An antibody Fv against a bacterial DUF1444 family protein

The surface this antibody covered on its target, a bacterial DUF1444 family protein, ran along a helix and across neighbouring strands and loops. It was rich in aspartate and glutamate, with a few basic residues and some exposed isoleucines and valines among them.

The target sequence was: MYTYLQNRHLFEEGFTEDGLHSTALANLSLIPYKIHANSNIFSIIAGGDFEASMVLNKHILKYINKHFKCGVVAAIPARDIFAFAPVGEMPALRELNDVVERVGDTQDHPLVKWLIRYDGSHWSRLDG

The starting antibody was: VH: EVHLQQSGPELVKPGASVKMSCKTSGYVSTYSYIHWMKQSHGKSLEWIGGIKTYNGGATYNQKFKVRATLTVGRSSSTAYMDLRSLTSEDSAVYYCVRPLGRGGRVKPVWGAGTTVTVSS VL: DIVLTQSPGSLTVSLGQRATISCRASESVTSYGINWMHWYQQKPGQSPKLLIYRGYRLGFGIPARFNGSGSGTDFALTINPVEADDVATYFCQQVNQKPHTFGGGTKLEIK

A model of the two together, with the target as the first chain:
Amino acid sequence: MYTYLQNRHLFEEGFTEDGLHSTALANLSLIPYKIHANSNIFSIIAGGDFEASMVLNKHILKYINKHFKCGVVAAIPARDIFAFAPVGEMPALRELNDVVERVGDTQDHPLVKWLIRYDGSHWSRLDG
Amino acid sequence: EVHLQQSGPELVKPGASVKMSCKTSGYVSTYSYIHWMKQSHGKSLEWIGGIKTYNGGATYNQKFKVRATLTVGRSSSTAYMDLRSLTSEDSAVYYCVRPLGRGGRVKPVWGAGTTVTVSS
Amino acid sequence: DIVLTQSPGSLTVSLGQRATISCRASESVTSYGINWMHWYQQKPGQSPKLLIYRGYRLGFGIPARFNGSGSGTDFALTINPVEADDVATYFCQQVNQKPHTFGGGTKLEIK
């Protein structure tokens, strides 16, 4: 709950309104998911309604902390997309930006239009 | 409510150029594209290219890249397509499309189309 | 370029029945866990209308009797039950890579 409030500043519009329900937020850890490796990045697959919200899933954050000790960079440009990669890999960074661009080709208001970074405790905007 | 107003029909001779317009009315996001599509009578759609409305950055289908130029008039909320060296194969309806949506929902807006007829 | 092959080219169904339209891609249009395939309906003299985006998601205001399915190279649009208003041509579109490409279309008629 506190982490949710600290992270909401990452979202411009819509994510708080469309991608998060109070019930779904309380039950994020119950949503089945897979982590899929794909070229230079990883994707969360969770049925198409809650992928972006899974940035708040404690089990995923523990997995990230265990396997990516320098943190990750991520893209959540739509509610059905959560992609991430280890910090410091330029091909992965380019691929994450391509995911954001591809969503922009199909809608004029991405959920989050920039990349975000997880430092082991908090998400923040990559450029600030 | 967002509307795309496309310029009127064009009847031209082979070898001519046409410049068609697509004016947006209503409120839209600053991070948006306008796509251009070609549809010959009774046939499917072809993607010509897309242009970012906020900076004029364009990408093209290589099939059309030599003869098509996409531009935007940022102050007028109008996108343009200049199509050059027309042949009878260019006779088609040309659509502009603005991909609109929010929070993962998609609701694209299509113009009514500009009919281009190249005389045989 | 990714080639999309629709089948059948036309089909005739009775009111209230199920119609199924296939779209096959020459290479996968699935990446990042997303099916980058859209479906459109077009009636004569009108602009295309989005039905299904990203494989299975209903477009805005589209009734649930339209259903998208499939992944990778094989996709389908199912209409069940078919209503009189569904007489149209249907197109698939991939946006997994540029140039974005469309299928050849399927005309649906009611008998």

Residues are numbered sequentially along each chain, and the antibody's are marked heavy or light. All structures and outcomes here come from a structure prediction model, so real binding may differ. Each design was built on the best so far, the current lead, which at first was the starting antibody.

The first design changed light serine 31 to proline and light tyrosine 56 to phenylalanine. The serine had hydrogen-bonded to target Arg102, and the tyrosine to the backbone of target Gly47. In silico the design tied with the current lead, which stayed. Proline only grazed the arginine, while phenylalanine rested against the glycine, suggesting that neither hydroxyl was essential.

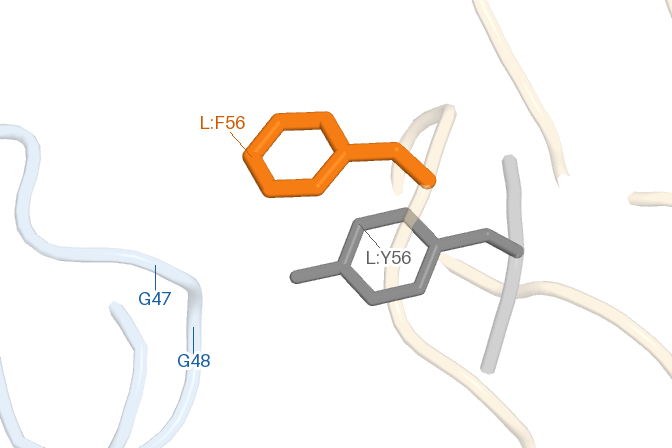
Light tyrosine 56 to phenylalanine beside target Gly47 and Gly48, with the old side chain gray, the new one orange and target residues blue. Here and below, any dashes link polar atoms that lie close in one sampled model; the discussion ignores those that don't recur across predictions.

Next came light tryptophan 36 to phenylalanine, where the tryptophan had lain against target Arg102. The modelled interface deteriorated sharply, and the change was dropped. The antibody could no longer be placed reliably, perhaps because a single ring offered the arginine too little surface.

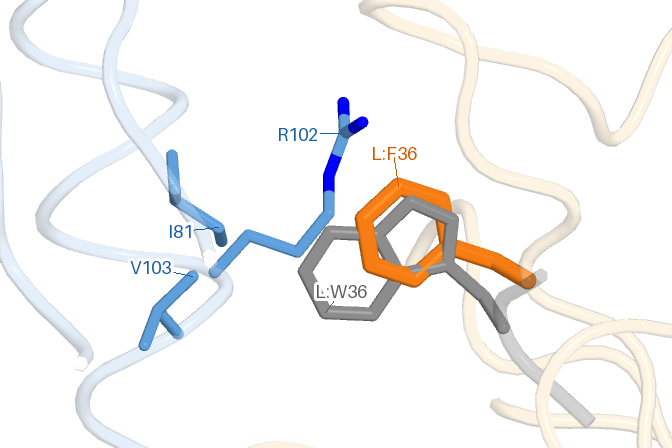
Light tryptophan 36 to phenylalanine, with target Ile81, Arg102 and Val103.

Light tryptophan 36 to glutamine was then paired with light asparagine 96 to tyrosine. Both original residues had met target Arg102, one by packing and the other by a hydrogen bond. This design underperformed badly in silico and was discarded. No dependable arrangement emerged; disturbing two partners of one arginine may have been responsible.

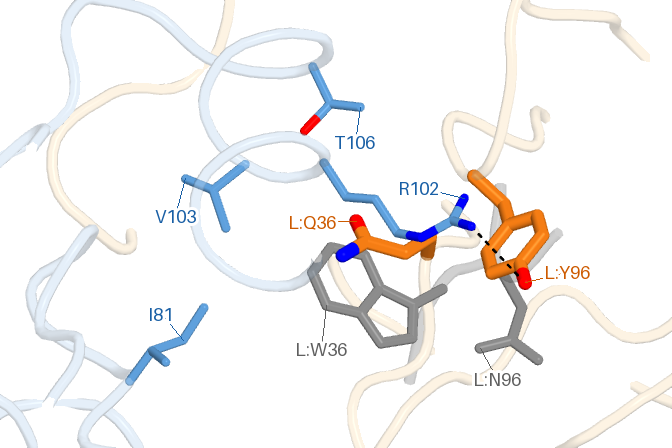
Light tryptophan 36 to glutamine and light asparagine 96 to tyrosine, with target Ile81, Arg102, Val103 and Thr106.

Another design changed heavy histidine 35 to threonine and light arginine 57 to tyrosine. The histidine had bonded to the backbone of target Asp105. The arginine had bonded to the backbone of target Gly48 and formed salt bridges with target Asp49 and Asp80, close to the positive target Arg79. The modelled interface held level, and neither change was kept. In a shifted pose, threonine made no lasting contact and tyrosine lay against target Gly47, Gly48 and Asp80. New packing may have offset the lost polar bonds.

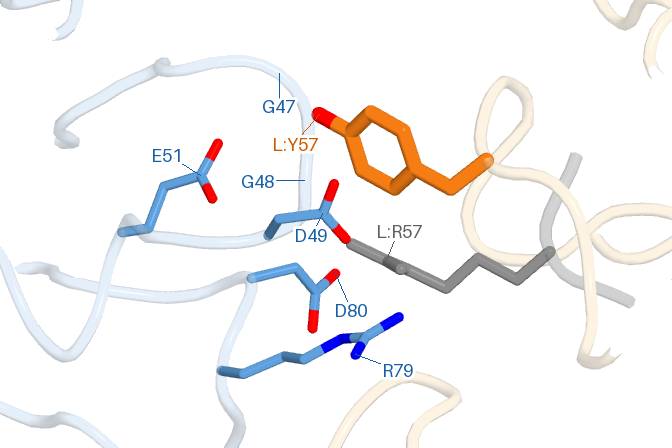
Light arginine 57 to tyrosine, near target Gly47, Gly48, Asp49, Arg79 and Asp80.

Heavy glycine 104 to proline altered a residue that had only brushed target Gln107. It underperformed in silico, leaving the current lead in place. Proline grazed target Asp18, while heavy Ser29, Pro99 and Leu100 lost contacts with target Asp108. Its rigid ring probably reshaped the third heavy loop.

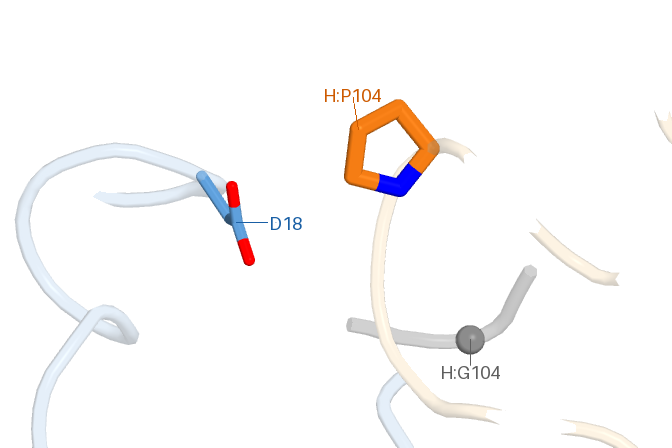
Heavy glycine 104 to proline near target Asp18, with the old binder laid onto the new pose.

Heavy arginine 102 to lysine came with light tyrosine 32 to arginine. The heavy arginine had scarcely reached target His109. The tyrosine had nestled against target Asn38, Ile41, Glu95 and Val99, hydrogen-bonding to the glutamate and, through its backbone, the asparagine. A large deterioration of the modelled interface ruled the pair out. The placement was uncertain, though a charged side chain plausibly suited that partly hydrophobic site poorly.

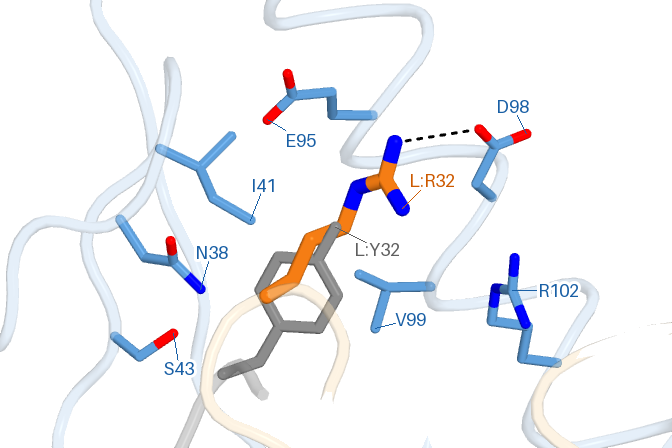
Light tyrosine 32 to arginine, among target Asn38, Ile41, Glu95, Asp98 and Val99.

Light tyrosine 32 to threonine followed at that same site, together with heavy arginine 105 to glutamate, where the arginine had sat near target Arg79. In silico the pair underperformed by a wide margin and was set aside. No trustworthy pose remained. Any relief of charge repulsion may have been outweighed by losing the aromatic ring, although neither change was tested alone.

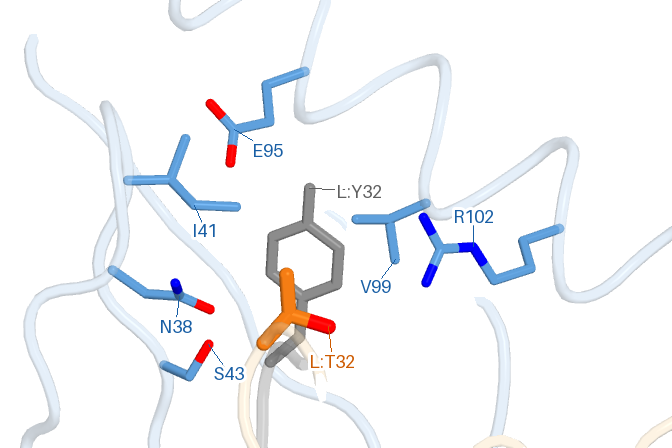
Light tyrosine 32 to threonine, laid onto the earlier pose, with target Asn38, Ile41, Glu95 and Val99.

Then light tryptophan 36 to tyrosine revisited the ring beside target Arg102. The modelled interface deteriorated severely, so tryptophan stayed. The pose was again unreliable. Since phenylalanine had fared similarly, the size and shape of the double ring seemed to matter beyond aromatic character.

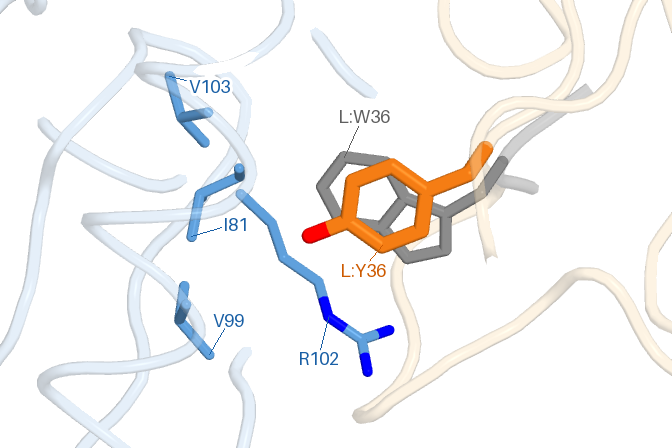
Light tryptophan 36 to tyrosine, with target Ile81, Val99, Arg102 and Val103.

Light glycine 33 to leucine was combined with light valine 95 to glutamate. The glycine had skimmed target Ile45, and the valine target Arg102 and Thr106. This combination underperformed in silico and was not retained. With no secure pose, contacts could not explain the result; added bulk and added charge were both possible causes.

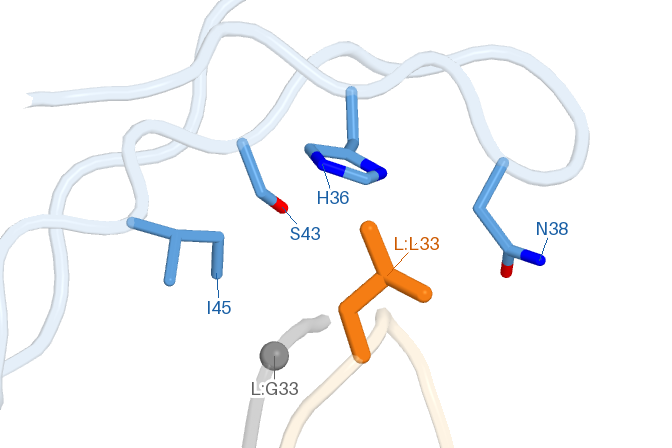
Light glycine 33 to leucine, with target His36, Asn38, Ser43 and Ile45.

The next design changed heavy tyrosine 33 to phenylalanine and heavy lysine 52 to serine. The tyrosine had touched and hydrogen-bonded to target Asp105, while the lysine had formed a salt bridge with target Glu101. Here the modelled interface deteriorated, and both changes were dropped. The antibody's position became doubtful, possibly because the acidic helix had lost two polar partners at once.

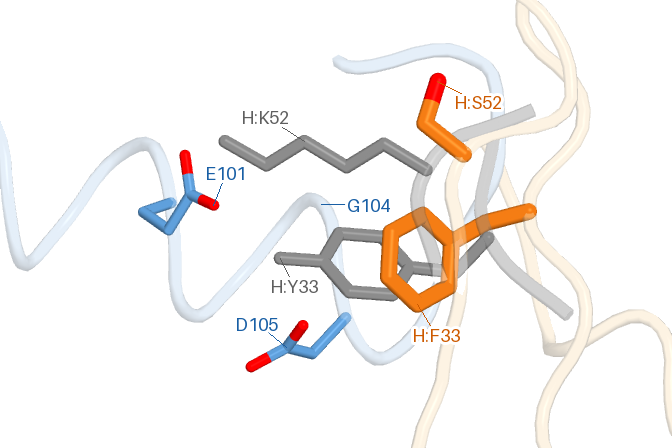
Heavy tyrosine 33 to phenylalanine and heavy lysine 52 to serine, laid onto the earlier pose, with target Glu101, Gly104 and Asp105.

Heavy tyrosine 33 to arginine, again opposite target Asp105, was tried with heavy serine 29 to asparagine. The serine had rested on target Asp108 and bonded to its backbone. The design outperformed the current lead in silico and replaced it. Arginine formed salt bridges with target Glu101 and Asp105 and bonded to the backbone of target Glu101 and Gly104. Asparagine kept the serine's contacts and added a hydrogen bond to target His109. A long, positive side chain likely suited the acidic helix, though either change could have contributed.

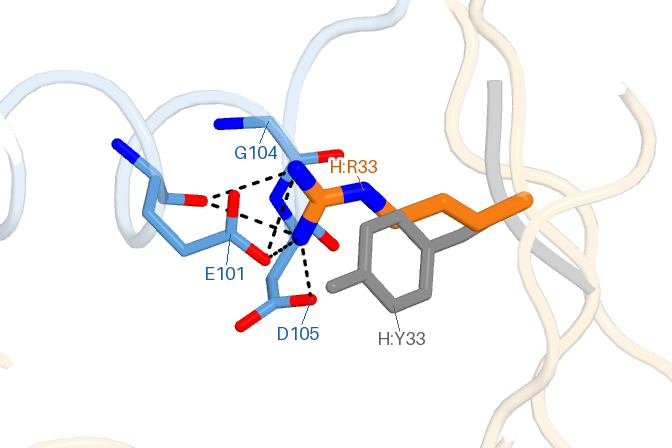
Heavy tyrosine 33 to arginine, with target Glu101, Gly104 and Asp105.

On that background came heavy leucine 100 to valine. The leucine had made only glancing contact with target Thr106, Gln107 and Asp108. The modelled interface improved, and valine joined the current lead. It hardly touched the target itself, but neighbouring heavy Pro99 regained a backbone hydrogen bond with target Asp108. The benefit may therefore have come through loop shape.

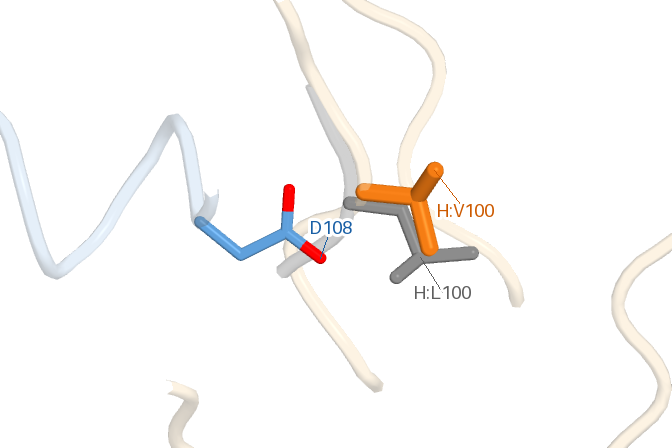
Heavy leucine 100 to valine, beside target Asp108.

Heavy glycine 101 to leucine was paired with light arginine 57 to leucine. The glycine's backbone had bonded to target Asp108 and His109. The arginine had contacted target Gly48 and Asp80 and formed a salt bridge with target Asp49. Together the changes outperformed the current lead in silico, and both were carried forward. Heavy Leu101 lay against target Gln107 and His109, and light Leu57 against target Gly48 and Asp80, while heavy Arg105 took over the salt bridge. Added packing with that charge pairing preserved was a plausible reason, though the two changes were not separated.

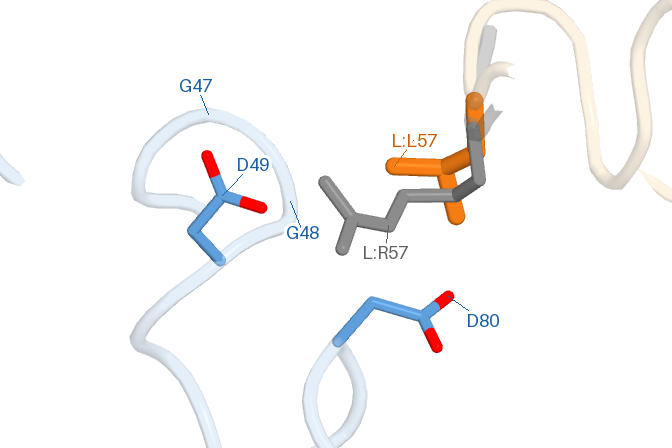
Light arginine 57 to leucine, with target Gly47, Gly48, Asp49 and Asp80.

Heavy serine 32 to aspartate came with light tyrosine 56 to threonine. The serine had just reached target Asp108, and the tyrosine had covered target Gly47 and Gly48, bonding to the latter's backbone. The modelled interface was about as good as before, so the current lead stood. Aspartate remained peripheral and threonine had no consistent contact, suggesting that this ring was dispensable.

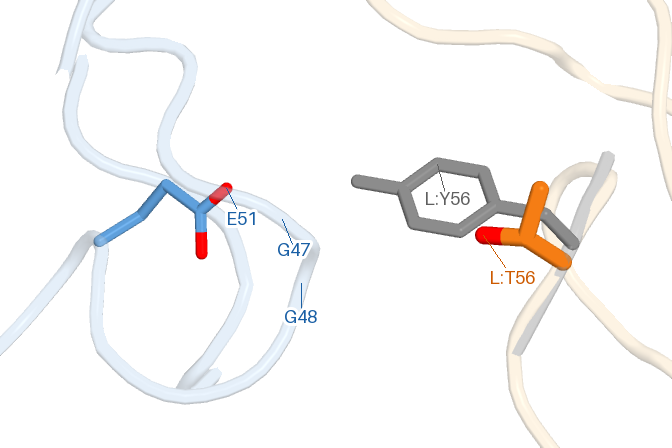
Light tyrosine 56 to threonine, with target Gly47, Gly48 and Glu51.

The best design overall thus carried heavy Asn29, Arg33, Val100 and Leu101, with light Leu57. It far outperformed the starting antibody in silico, and its interface was predicted with confidence.

Its sequence was: VH: EVHLQQSGPELVKPGASVKMSCKTSGYVNTYSRIHWMKQSHGKSLEWIGGIKTYNGGATYNQKFKVRATLTVGRSSSTAYMDLRSLTSEDSAVYYCVRPVLRGGRVKPVWGAGTTVTVSS VL: DIVLTQSPGSLTVSLGQRATISCRASESVTSYGINWMHWYQQKPGQSPKLLIYRGYLLGFGIPARFNGSGSGTDFALTINPVEADDVATYFCQQVNQKPHTFGGGTKLEIK

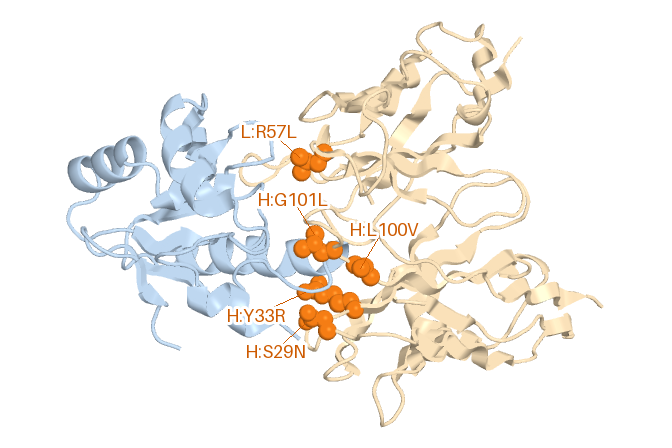
The whole final complex, with the target pale blue, the binder pale orange and side chains that differ from the start as orange spheres.

So what did this target want from a binder? On the light chain, the predictions favored tryptophan at 36 against target Arg102, where even other aromatic rings fell far short. They also appeared to favor tyrosine at light 32, with its ring on target Ile41 and Val99 and its hydroxyl near acidic residues, although that evidence came from paired changes. Light 56 was tolerant, and light 57 did not need a charge.

On the heavy chain, the predictions favored positive, hydrogen-bonding side chains facing target Glu101 and Asp105, as heavy Arg33 and Lys52 supplied. Around the target loop from Gln107 to His109, they favored a combination of polar heavy Asn29, compact heavy Val100 and hydrophobic heavy Leu101. They argued against replacing light Trp36 or Tyr32, stripping polar partners from the acidic helix, putting proline at heavy 104, or combining bulk at light 33 with negative charge at light 95.